# Shaping a nanobody against a bacterial monooxygenase

A phenylalanine on a β-strand offers its aromatic ring at the heart of this site, with a helix and a loop close by. The target is a bacterial antibiotic biosynthesis monooxygenase, and the binder is a nanobody that meets it with three loops, CDR1, CDR2 and CDR3. Every structure and change in binding described here is computed, not measured.

Target sequence: MYGLIGRITTAPGKRDELIAILTPGGTMAGCISYVVAKATDDADAIYVTEVWESSEAHRASLALPQVKDAISRGRLLIAKFETIAATEPVGGIGI

Starting nanobody: QLQLVETGGGLVKPGGSLRLSCVVSGFNVRDYLMAWVRQAPGKELEWVSSILDYFGLEYYEDSVKGRFTISTDNAKNTLYLQMSSLKPEDTAVYYCARLLLLSGAVDYWGQGTQVTVSS

Predicted complex (target, then binder):
């Protein structure tokens, strides 16, 4: 399994709009978990916590037309992003 | 302290290839909009290619599409530009740059590396 923890800071006041763009309406092949959460310490920040079957499954998802479209729209709202960690998930509830 | 250091420039014949490298310190290339920009003699700065590696997005100026490939190596914190089918018009100083995500303005850039395409 391949895990990714990211923090994204939007332009002021754009957090809810970004959340709407990043929250998928359906499943993604090879995605085990995808959680979008509001940061409690910054009204313009979110955390995205992901678990994938493999790093290859994650990379393949970035090439999907609907994912590219969502990212291209969401990118216009992003002031900053940071990889907090790449991880090797070993289990847990809900996965 | 932020540093962007370009290498790999040189003299090459038309049709040749070069790979430019930009070793970055002070930030992770994956977490920023990274670009190659160039300035030919007597011309203004021209955007060449950008990468947003975290999201898997790559962009190319029309004249370099299919000839140039932008990439990163996150383990080495390095940005690359693979140039092939080089033309005399590609002669310029090439800069590695970090762009502001919202505006596209240059935030930081290196000292540049010279690429000369000549017979």

Residues are numbered sequentially along each chain, without an antibody numbering scheme. All substitutions are in the nanobody, and each design is built from, and compared with, the best design so far.

## 1. Y54S

Nanobody Tyr54, in CDR2, lies against the target's strand residues Phe81 and Thr83. What happens when it shrinks to serine?

Result: The design is predicted to bind worse, and Tyr54 stays. No reliable pose emerges, but in this setting serine probably cannot replace the packing that the ring supplies.

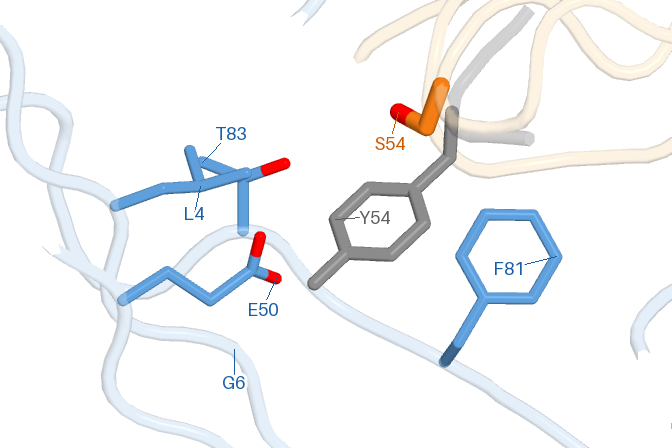
Y54S laid onto the earlier pose, with the old side chain gray, the new one orange and target residues, including Phe81 and Thr83, blue. Each close-up shows one of several predicted models, with close polar atoms joined by dashes; only those that persist from model to model count as bonds in the text.

## 2. Y54S + L102R

In CDR3, Leu102 touches target Ala11, Leu77, Ile78 and Ala79. How does arginine there combine with the same serine at position 54?

Result: Predicted binding is again worse, and the pair is set aside. The nanobody's placement is uncertain, and since Y54S lost ground alone, the arginine's own effect is unclear.

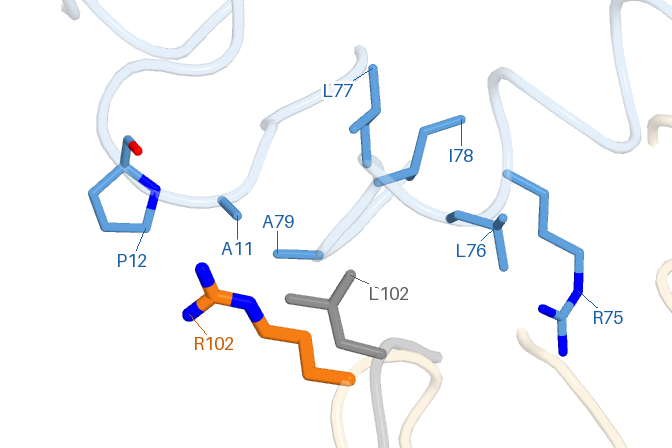
L102R overlaid on the earlier pose, near target Ala11, Pro12 and Arg75 through Ala79.

## 3. L52M + G104D

Leu52 in CDR2 contacts target Arg75 and Phe81, while Gly104 in CDR3 has no steady partner. What do a flexible methionine and an acidic aspartate do here?

Result: The pair is predicted to be helpful, and both substitutions are carried forward. Met52 rests against Arg75 but not Phe81, and Asp104 forms a salt bridge with that same helix arginine. The new charge pair is a plausible source of the gain, although neither substitution is tested alone.

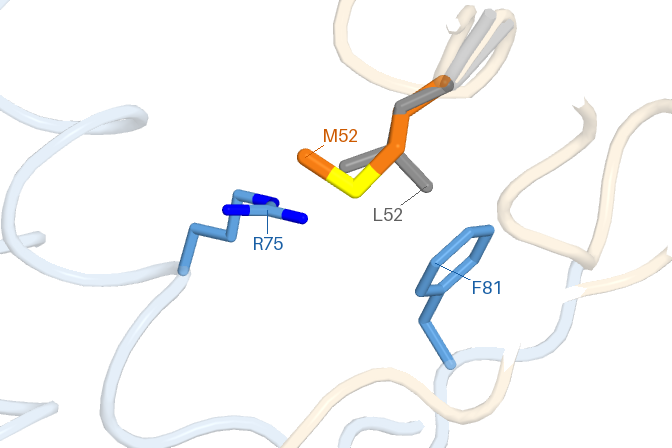
L52M beside target Arg75 and Phe81.

## 4. R30N + M52F + F55M

Arg30 in CDR1 touches target Thr83, and the nanobody's Met52 touches target Arg75. Phe55 in CDR2 sits among the target's hydrophobic Ile8, Ile71, Ile78 and Phe81. What follows from shortening residue 30 and exchanging the other two side chains?

Result: This design is predicted to bind worse and is dropped. Its contacts cannot be assigned with confidence. Methionine may fill the hydrophobic patch less well than a ring, but any of the substitutions could be responsible.

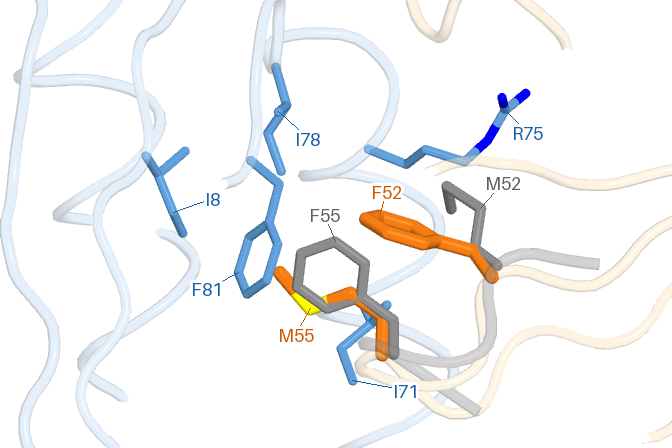
F55M and M52F with target Ile8, Ile71, Arg75, Ile78 and Phe81.

## 5. D53Q

Asp53 in CDR2 makes a salt bridge with Arg59 on a target helix. How does glutamine fare in its place?

Result: The substitution is predicted to be very harmful, so Asp53 remains. There is no dependable pose to inspect. Glutamine can form hydrogen bonds but is longer and neutral, which suggests that the short, charged partner for Arg59 matters.

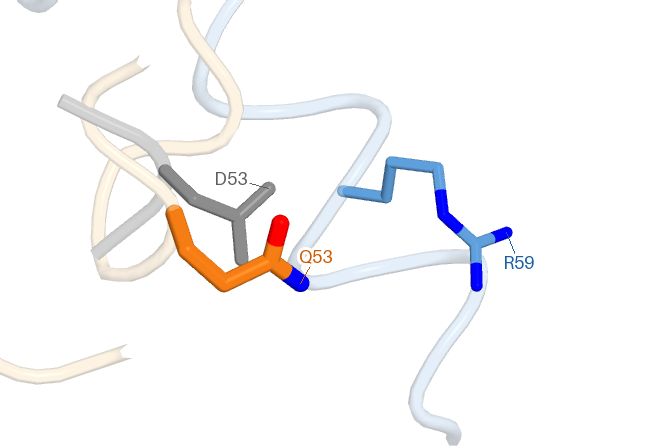
D53Q next to target Arg59.

## 6. R30G + F55W + L57E

Nanobody Arg30 meets target Thr83, Phe55 occupies the hydrophobic patch, and its CDR2 neighbor Leu57 leans on target Ile71. What if they become glycine, tryptophan and glutamate?

Result: The model predicts far worse binding, with no clear pose, and none of the three is kept. Possible causes include the lost Thr83 contact, crowding by the larger ring and a charge placed against nonpolar Ile71.

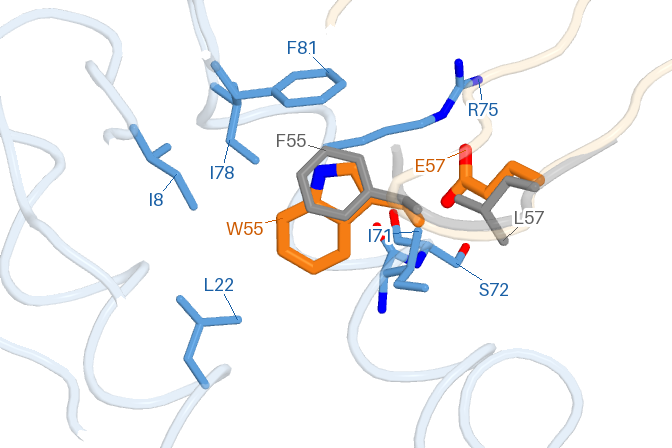
F55W and L57E among target residues including Ile8, Ile71, Arg75, Ile78 and Phe81.

## 7. Y32N

Tyr32 in CDR1 only grazes target Phe81. What is the effect of a smaller, polar asparagine?

Result: The design is predicted to bind far better and becomes the best design so far. Asn32 also just brushes Phe81, so the contacts do not explain the gain. One possibility is that a smaller residue lets the surrounding loops settle more comfortably.

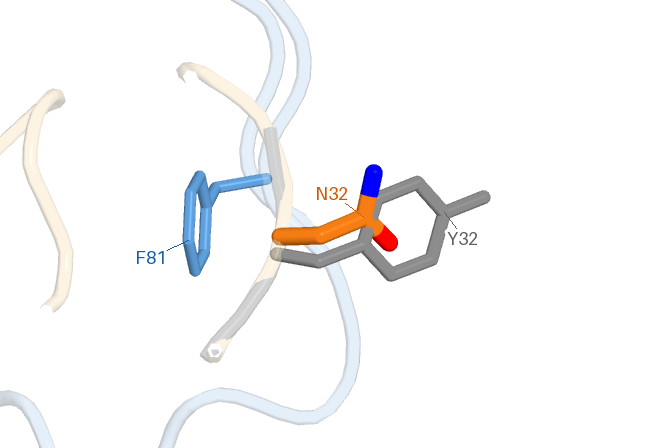
Y32N near target Phe81.

## 8. Y54S + L102R + V106I

Nanobody Tyr54 still lies on target Phe81 and Thr83. In CDR3, Leu102 now contacts target Ile78 and Ala79, and Val106 has no lasting target contact. How do serine, arginine and isoleucine perform at these positions?

Result: Together they are predicted to be helpful, and all three are carried forward. Ser54 keeps the Phe81 contact, and Ile106 stays off the interface. Arg102 lies along target Ala11, Leu76, Leu77 and Ile78 and hydrogen-bonds to the Leu76 backbone, an arrangement that suits a long aliphatic stem with a polar tip.

Elsewhere, nanobody Asp31 gains contact with target Phe81, while Met52, Phe55 and Leu101 lose their contacts with target Arg75, Ile8 and Ala79, respectively. Y54S + L102R did worse in design 2, so the reversal presumably reflects the substitutions adopted since, the added V106I, or both.

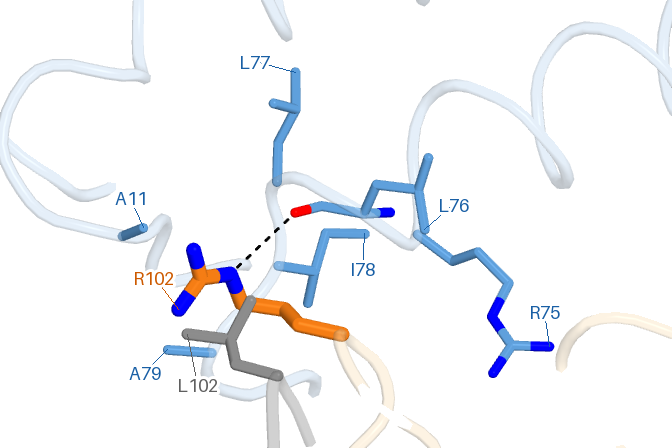
L102R with target Ala11 and Arg75 through Ala79.

## 9. R30G + F55W

Nanobody Arg30 rests on target Thr83, and Phe55 nestles against target Ile71, Ile78 and Phe81. What comes of removing the first side chain and enlarging the second?

Result: The pair is predicted to be strongly harmful and is discarded, with no trustworthy pose. Leu57 is intact this time, so a large loss like that of design 6 can occur without L57E.

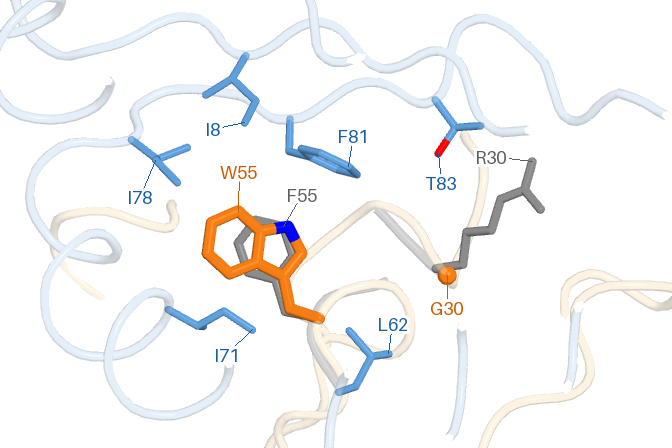
F55W and R30G with target residues including Ile71, Ile78, Phe81 and Thr83.

## 10. R30G + F55W + L100R

Leu100 in CDR3 makes only glancing contact with target Arg75. What happens when arginine there joins the previous pair of substitutions?

Result: This design, too, is predicted to bind far worse than the best design so far and is not kept. Its pose is unresolved. Arg100 might repel Arg75, but the other two substitutions already cause a large loss without it.

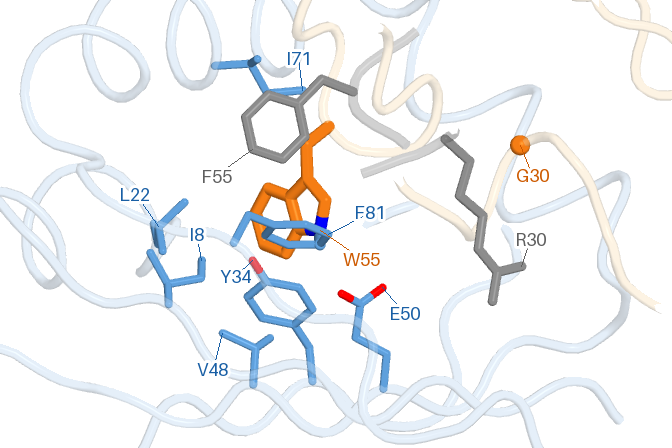
F55W and R30G, with target residues including Ile8, Leu22, Ile71 and Phe81.

## 11. D31T + L33E + M52W

Asp31 in CDR1 lies along target Phe81, Glu82 and Thr83, hydrogen-bonding to both the backbone and side chain of Thr83. Nanobody Leu33 skims target Arg75, and Met52 now contacts target Phe81. How do threonine, glutamate and tryptophan compare?

Result: Binding is predicted to be much worse, and the earlier residues stay. No convincing pose is found. Threonine may fail to reproduce the aspartate's hydrogen bonds, though the new charge at 33 or the bulk at 52 could also contribute.

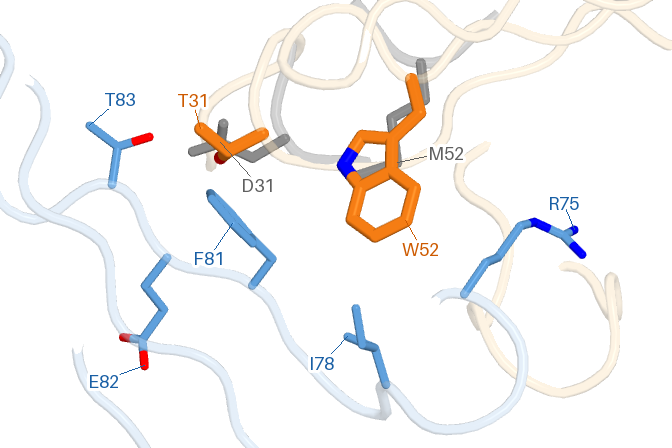
D31T and M52W with target Arg75, Ile78, Phe81, Glu82 and Thr83.

## 12. A105E

Ala105 in CDR3 makes no consistent contact with the target. What does glutamate do at such a position?

Result: It is predicted to be very harmful, and alanine is retained. Glu105 finds no steady partner either, while nanobody Met52 shifts from target Phe81 to Arg75. The contacts offer no direct explanation, but a second negative charge beside Asp104 may disturb the loop.

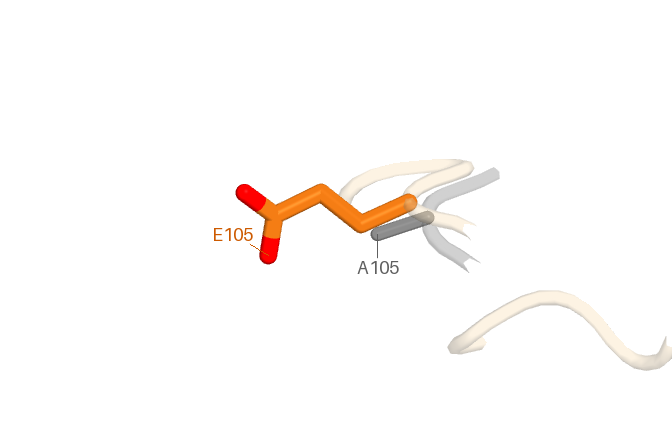
A105E, with no target residue close enough to be drawn.

## 13. L101D

Leu101 in CDR3 presses against target Ile78, and there is a backbone hydrogen bond between it and target Arg75. What if it becomes aspartate, also branched but charged?

Result: The design is predicted to bind far worse, so Leu101 stays. Its new contacts are uncertain. A carboxylate is costly to strip of water and is probably a poor partner for the hydrocarbon side chain of Ile78.

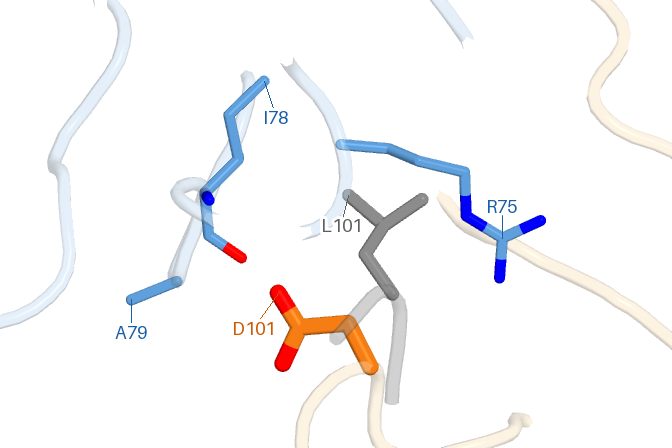
L101D placed on the earlier pose, beside target Arg75, Ile78 and Ala79.

## 14. R30G

Nanobody Arg30 contacts target Thr83. What does glycine do here with no accompanying substitution?

Result: On its own, R30G is predicted to be highly harmful and is rejected. No pose is well defined; lost packing and a floppier CDR1 are both plausible causes. This substitution could account for the losses in designs 6, 9 and 10, which leaves the effect of F55W unknown.

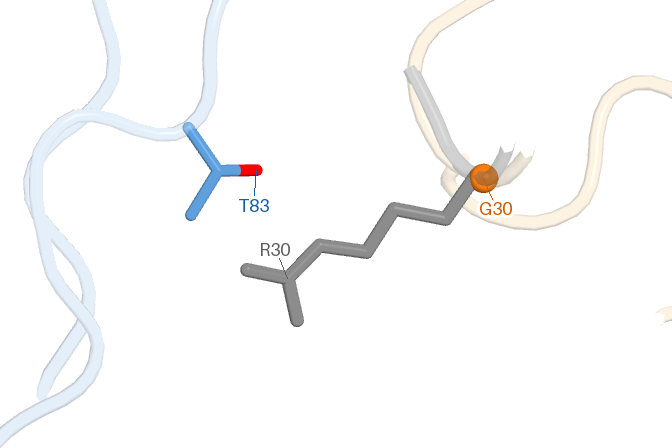
R30G superimposed on the earlier pose, next to target Thr83.

## 15. D31S + L33F + L101T

On the nanobody, Asp31 hydrogen-bonds to target Thr83, Leu33 lightly touches target Arg75, and Leu101 engages target Arg75 and Ile78. How does the design respond to small hydroxyl side chains at 31 and 101 and a ring at 33?

Result: Far worse binding is predicted, without a settled pose, and the set is dropped. The contacts with Thr83 and Ile78 may both suffer, but the individual effects cannot be separated.

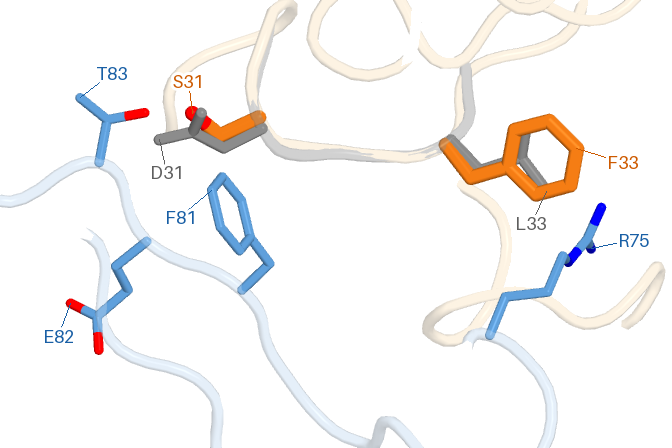
D31S and L33F laid onto the earlier pose, with target Arg75, Phe81, Glu82 and Thr83.

## 16. D31S + S54Y + G56Q

Nanobody Asp31 holds the target strand at Thr83, Ser54 touches target Phe81, and Gly56 in CDR2 sits at the fringe of target Arg59 and Leu62. What happens when tyrosine returns to 54, with serine at 31 and glutamine at 56?

Result: The combination is predicted to bind much worse and is not adopted. Its placement is unreliable. Every design that replaces Asp31 does badly, hinting that its hydrogen bonds matter, but each carries other substitutions. Here, added bulk in CDR2 is another candidate.

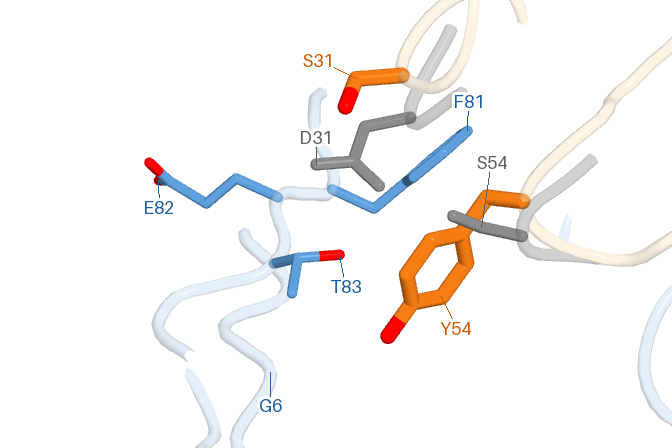
S54Y and D31S with target Gly6, Phe81, Glu82 and Thr83.

## What this target wants from a binder

The best design overall is design 8, which carries Y32N + L52M + Y54S + L102R + G104D + V106I and is predicted to bind far better than the starting nanobody.

Final nanobody: QLQLVETGGGLVKPGGSLRLSCVVSGFNVRDNLMAWVRQAPGKELEWVSSIMDSFGLEYYEDSVKGRFTISTDNAKNTLYLQMSSLKPEDTAVYYCARLLLRSDAIDYWGQGTQVTVSS

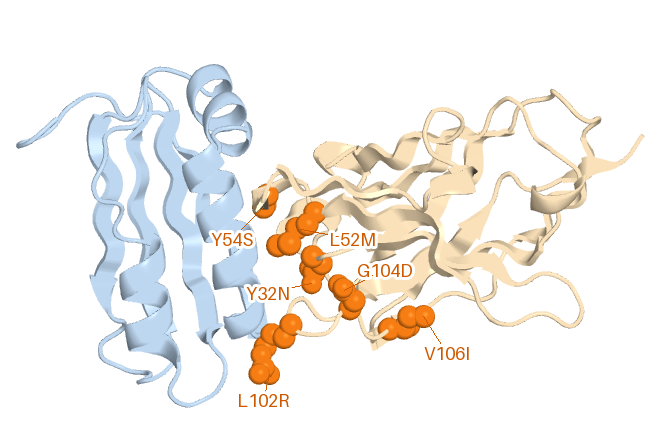
The whole final complex, with the target pale blue, the nanobody pale orange and the side chains that differ from the start as orange spheres.

The predictions favor a hydrophobic center, with nanobody Met52, Phe55, Leu57 and Leu101 covering target Ile71, Ile78 and Phe81. Around it, they favor short acidic side chains with specific partners: Asp53 for target Arg59, Asp104 for target Arg75 and Asp31 for target Thr83. Long nanobody arginines complete the interface, Arg30 against Thr83 and Arg102 reaching the target's Leu76 backbone.

Single substitutions give the clearest support for keeping Arg30, Asp53, Leu101 and Ala105, and for choosing asparagine over tyrosine at 32. The other preferences rest on modelled contacts and combined substitutions. Serine at 54 depends on context, since it is predicted to be harmful alone in the starting nanobody yet belongs to the best design.

The predictions argue against glycine at 30, neutral glutamine at 53, aspartate at 101 and glutamate at 105, and they suggest caution in replacing Asp31 or Phe55. Positions 32 and 105 show that even residues with little or no target contact can shift predicted binding greatly.